The target is a CBS domain-containing protein from Aeromonas.

Target sequence: MRVAEMMSPAPIAVGVEDPLSQLSELLQSVTFHHFPVLAGGELVGVIKDTDIYRAMVLQGDTGAPLIASQIMTSHPITVGARMSVQSAANLMLSEGVSCLPVLDNAELIGIVTWKDMLKACVESDCFQG

Starting antibody Fv, with heavy chain (HC) and light chain (LC) each numbered sequentially: VH: QVQLQESGPGLVAPSQSLSITCTVSGFSLSYYIVNWVRQPPGKGLEWLGMIKPNGSTNYNSALKSRLSISKDNSKSQVFLKMNSLHTDDTARYYCARLLHYNKFYWGQGTTVTVSS VL: DIVLTQSPASLSASVGETVTITCRASGNIYLLLAWYQQKQGKSPQLLVYYGSRLADGVPSRFSGSGSGTQYSLKINSLQPDDFGSYYCQHLSYQTTFGGGTKLEIK

Every structure and every effect on binding described here is a computed prediction, not a measurement.

## Mutant 1: HC 102

My colleague thinks that changing N to V at HC position 102 gives poorer predicted binding than the starting design. Do you agree?

Result: No, predicted binding is stronger. Neither side chain at this CDR-H3 position touches the target steadily, and LC Y50 even loses its contact with target I12, so the contacts do not explain the gain. HC V102 is carried forward, and this mutant becomes the incumbent, the best design so far.

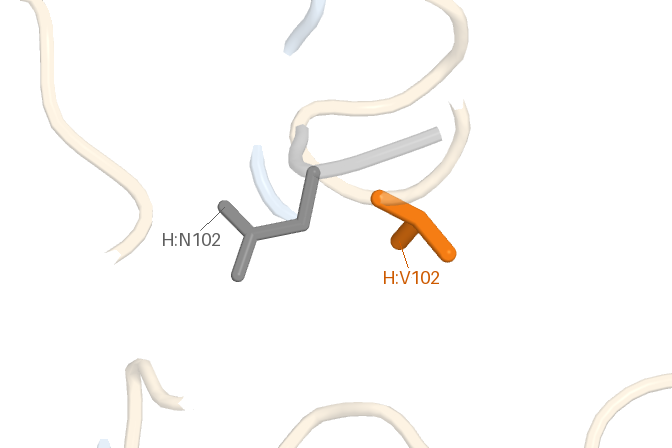
N to V at HC position 102, with the old side chain gray and the new one orange; target residues, blue in these close-ups, are too distant to appear. In every panel, a dashed line is a polar contact in that particular model; the text goes by what most predictions agree on, which may be fewer bonds.

## Mutant 2: HC 98, LC 50 and 53

So if I introduce L to K at HC position 98, Y to W at LC position 50 and R to N at LC position 53, does predicted binding go down?

Result: Yes, it drops sharply, and the mutant cannot be placed reliably on the target. In the incumbent, HC L98 rests against target A10. In CDR-L2, LC Y50 hydrogen-bonds to the backbone of target A13 and touches L26, while LC R53 forms a salt bridge with target D18. Putting charge at a nonpolar contact, enlarging the ring or losing the ion pair could each be costly.

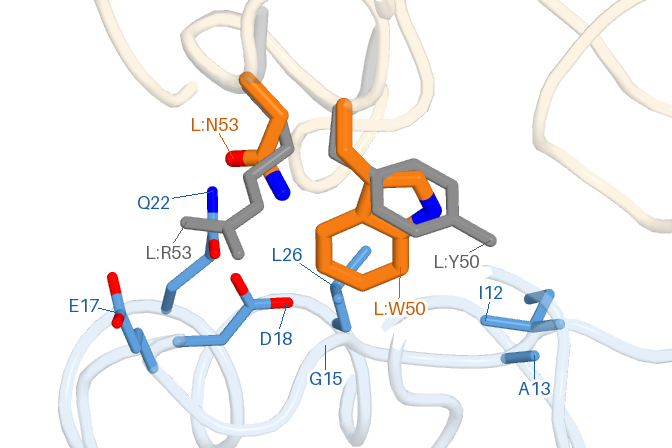
Y to W at LC position 50 and R to N at LC position 53, overlaid on the incumbent's pose near target I12, A13, D18 and L26.

## Mutant 3: HC 99, LC 31 and 53

With L to I at HC position 99, L to I at LC position 31 and R to Y at LC position 53, is the predicted binder stronger or weaker than the incumbent?

Result: Much weaker, with no dependable binding arrangement. HC L99 normally lies against target E107, and LC L31 against Q22 and E25 on a target helix. Isoleucine branches closer to the backbone and may fit differently, while tyrosine cannot supply a positive charge for target D18. We cannot tell which change matters most.

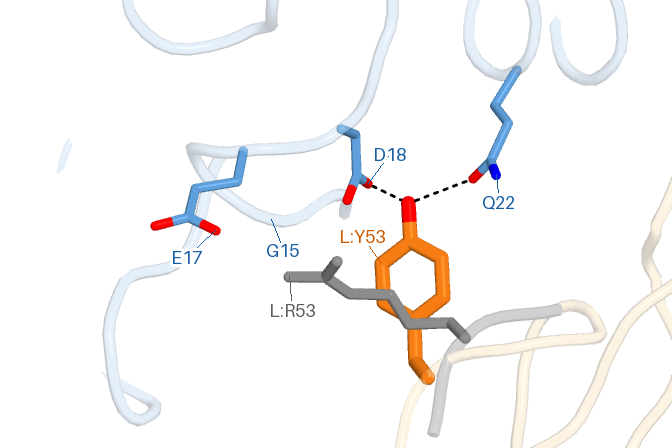
R to Y at LC position 53, beside target G15, E17, D18 and Q22.

## Mutant 4: LC 30

Is my colleague right that Y to H at LC position 30 weakens predicted binding?

Result: No, it is comparable. In CDR-L1, histidine keeps tyrosine's contacts with target E25, Q28 and S29 and adds a hydrogen bond to E25. Elsewhere, HC H100 reaches target A13 and LC Y50 regains target I12. Either ring seems to suit this polar helix surface, and the incumbent stays.

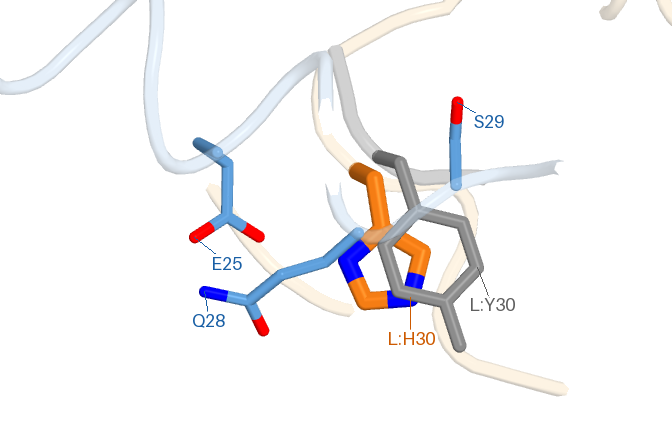
Y to H at LC position 30, beside target E25, Q28 and S29.

## Mutant 5: HC 32 and 54, LC 31

If I introduce Y to V at HC position 32, N to E at HC position 54 and L to Y at LC position 31, does predicted binding fall?

Result: Yes, steeply, and the placement becomes uncertain. HC Y32 hydrogen-bonds to target E107 and leans on I109; valine has no group to make that bond. HC N54 only grazes target E5, where a glutamate might be repelled. Tyrosine at LC position 31 might crowd the target helix. None of these explanations is tested separately.

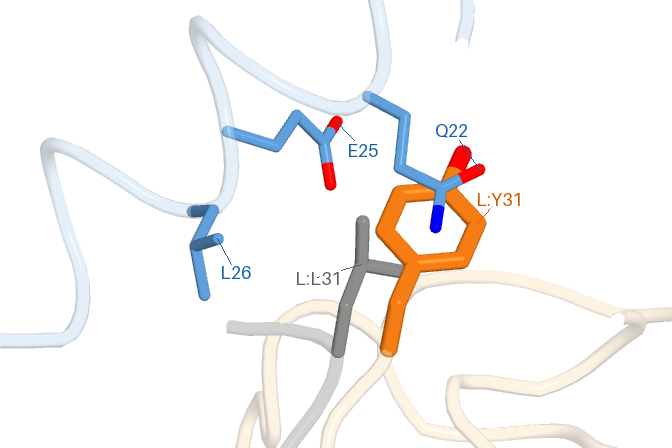
L to Y at LC position 31, beside target Q22, E25 and L26.

## Mutant 6: HC 53, 54 and 101

Take P to L at HC position 53, N to Q at HC position 54 and Y to S at HC position 101. Should we expect a stronger binder or a weaker one?

Result: A far weaker one is predicted. Yet HC L53 keeps target P9 and adds M7, and HC Q54 settles against target E5. HC S101 retains tyrosine's backbone hydrogen bond to target A10 and its contact with I12, adding a hydrogen bond to the A10 backbone. These contacts do not explain the loss; giving up proline's rigidity or tyrosine's bulk might.

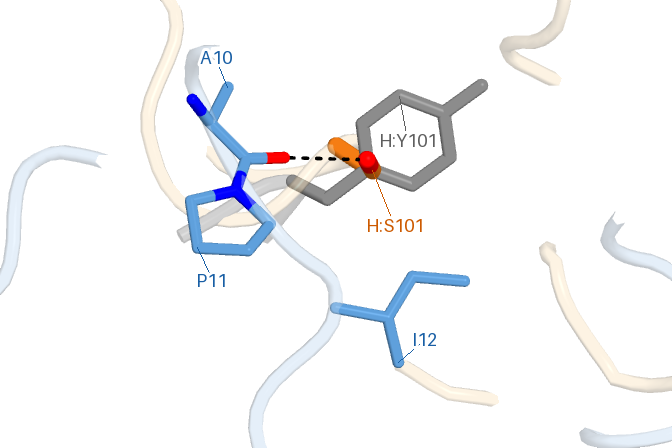
Y to S at HC position 101, beside target A10, P11 and I12.

## Mutant 7: HC 99

A colleague expects L to K at HC position 99 to bind more poorly than the incumbent. What is your opinion?

Result: Predicted binding is about the same. Leucine's contact with target E107 gives way to a salt bridge from lysine. The charges match, but the cost of shedding water from both may offset their attraction. The change is not adopted here.

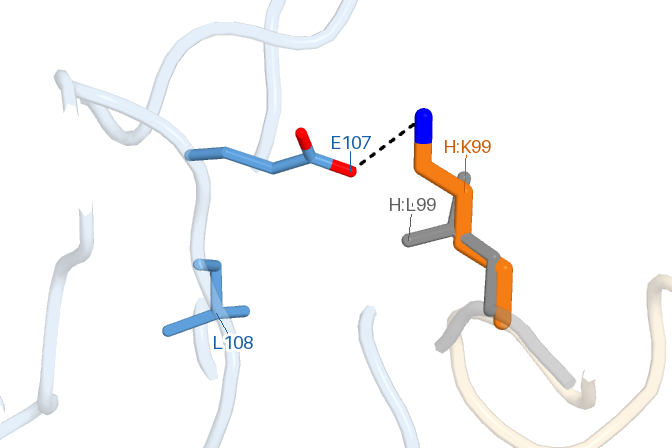
L to K at HC position 99, beside target E107 and L108.

## Mutant 8: LC 50

So if I change Y to F at LC position 50, does predicted binding go down?

Result: No, it holds steady. Without the hydroxyl, the hydrogen bond to the target A13 backbone disappears, but the ring keeps target L26 and picks up I12 and Q22. That bond appears dispensable when a similar ring fills the space. The incumbent keeps its tyrosine.

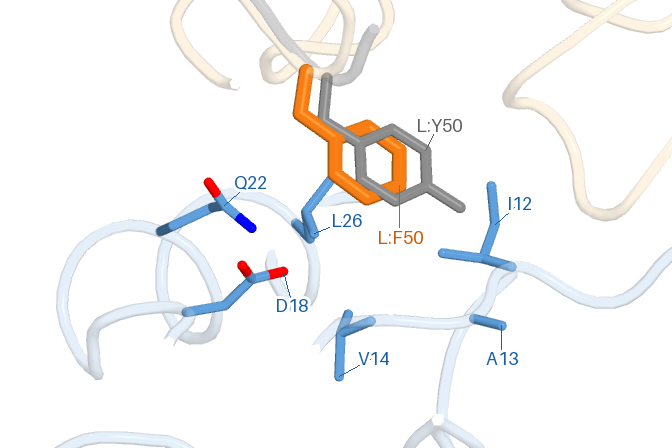
Y to F at LC position 50, among target I12, A13, Q22 and L26.

## Mutant 9: HC 33

Which better describes I to F at HC position 33, stronger predicted binding or weaker?

Result: Far weaker, and no trustworthy complex emerges. HC I33, in CDR-H1, sits against P9 in a target loop. Phenylalanine is also hydrophobic, so the likely problem is shape: its larger, flat ring may not fit there.

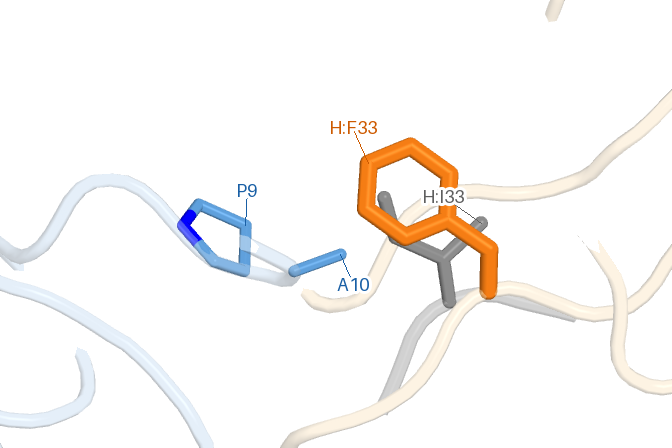
I to F at HC position 33, beside target P9 and A10.

## Mutant 10: HC 99, LC 30 and 31

My colleague predicts poorer binding from L to S at HC position 99, Y to L at LC position 30 and L to T at LC position 31. Is that so?

Result: Yes, predicted binding is much poorer, with no settled position on the target. All three side chains shrink. That plausibly leaves less to meet target E107 on one side and the helix bearing Q22, E25, Q28 and S29 on the other, though we cannot divide the blame.

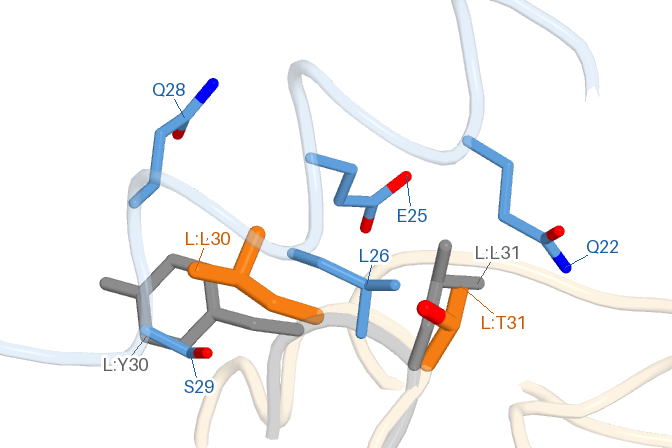
Y to L at LC position 30 and L to T at LC position 31, overlaid on the incumbent's pose near target Q22, E25, Q28 and S29.

## Mutant 11: LC 50

If I introduce only Y to W at LC position 50, does predicted binding decline?

Result: Yes, greatly. Tryptophan touches target I12, V14 and L26, and HC H100 gains target P11, but the hydrogen bond to target A13 is gone. Phenylalanine lost that bond without penalty, so the bulkier ring is the likelier cause. This change alone could account for the outcome of mutant 2.

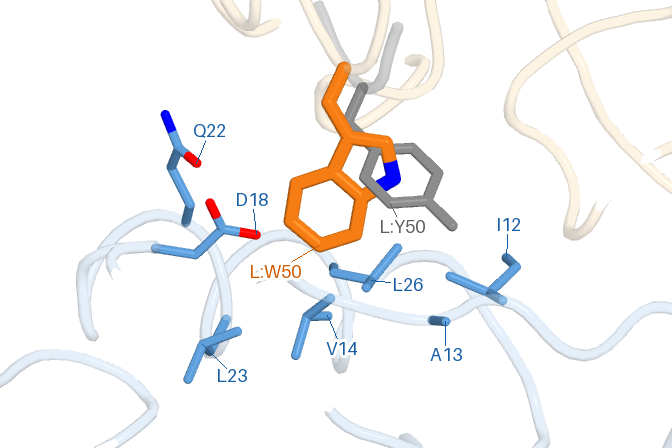
Y to W at LC position 50, among target I12, A13, V14 and L26.

## Mutant 12: HC 31 and 99, LC 31

Combine Y to W at HC position 31, L to V at HC position 99 and L to Y at LC position 31. Is the predicted binder stronger or weaker?

Result: Much weaker, and its orientation is unreliable. HC Y31 nestles among target A4, A81, D104 and I109, where tryptophan may be too large. Valine has less reach toward target E107, and LC Y31 recurs from mutant 5. Any of them could contribute.

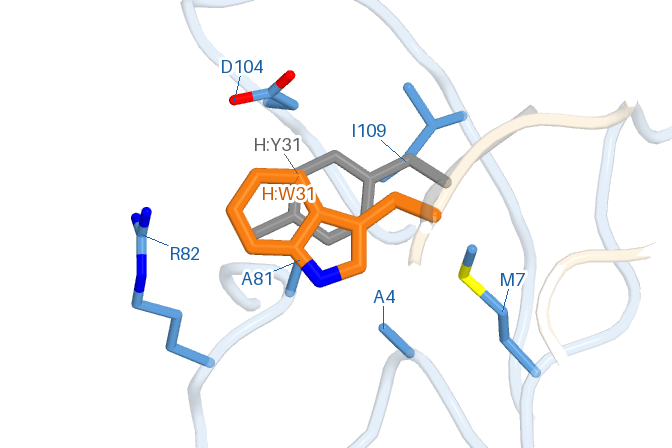
Y to W at HC position 31, among target A4, A81, D104 and I109.

## Mutant 13: HC 31

Would you side with a colleague who says Y to E at HC position 31 lowers predicted binding?

Result: Your colleague is right: it falls a long way, leaving no convincing docked structure. Glutamate probably suits this site poorly because it removes the ring from target A4, A81 and I109 and brings negative charge near target D104.

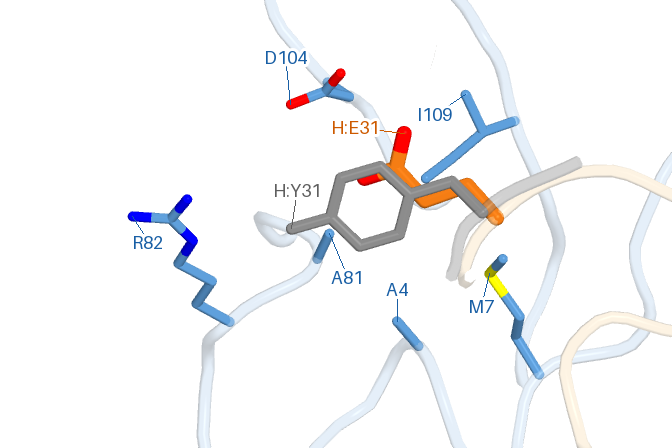
Y to E at HC position 31, overlaid on the incumbent's pose near target A4, A81, D104 and I109.

## Mutant 14: HC 99, LC 30 and 32

So if I introduce L to K at HC position 99, Y to H at LC position 30 and L to M at LC position 32, does predicted binding go down?

Result: No, it goes up. HC K99 both lies along target E107 and forms a salt bridge with it, and LC H30 again hydrogen-bonds to target E25. LC M32 keeps leucine's contact with target L26 but trades S29 for I12, which LC Y50 also regains. Flexible methionine may suit that hydrophobic pair. The other two changes were neutral alone, but methionine is never tried alone, so the gain belongs to the combination. All three are carried forward.

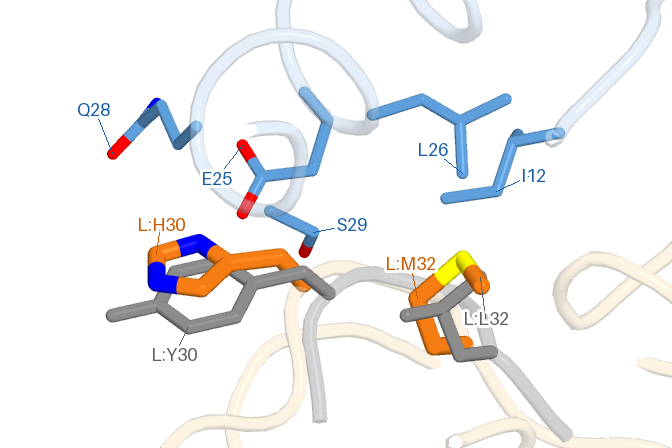
Y to H at LC position 30 and L to M at LC position 32, beside target I12, E25, L26, Q28 and S29.

## What the target wants

Mutant 14 is the best design overall, carrying HC K99, HC V102, LC H30 and LC M32. It is predicted to bind far better than the start, with moderate confidence in the modelled interface.

Final sequence: VH: QVQLQESGPGLVAPSQSLSITCTVSGFSLSYYIVNWVRQPPGKGLEWLGMIKPNGSTNYNSALKSRLSISKDNSKSQVFLKMNSLHTDDTARYYCARLKHYVKFYWGQGTTVTVSS VL: DIVLTQSPASLSASVGETVTITCRASGNIHLMLAWYQQKQGKSPQLLVYYGSRLADGVPSRFSGSGSGTQYSLKINSLQPDDFGSYYCQHLSYQTTFGGGTKLEIK

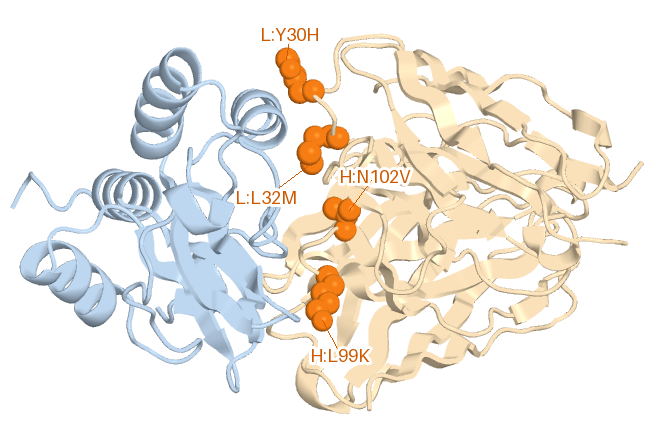
The final complex, with the target pale blue, the binder pale orange and side chains that differ from the start as orange spheres.

The predictions favor closely fitted side chains at the target's nonpolar patches: tyrosine at HC position 31 against target A4, A81 and I109, isoleucine at HC position 33 against target P9, and tyrosine or phenylalanine at LC position 50 near target L26. The best design also sets LC M32 against target I12 and L26, and has HC V102, whose benefit remains unexplained.

The target's acidic residues accept polar partners: HC Y32 and K99 at E107, LC H30 at E25, and LC R53 at D18. Leucine at HC position 99 and tyrosine at LC position 30 do about as well in single comparisons, so an added bond is no guarantee of a gain.

The predictions argue most directly against glutamate at HC position 31, phenylalanine at HC position 33 and tryptophan at LC position 50. HC Y32, P53, N54, L98 and Y101, and LC L31 and R53, are sensible to keep, although they were replaced only in combinations that fared poorly.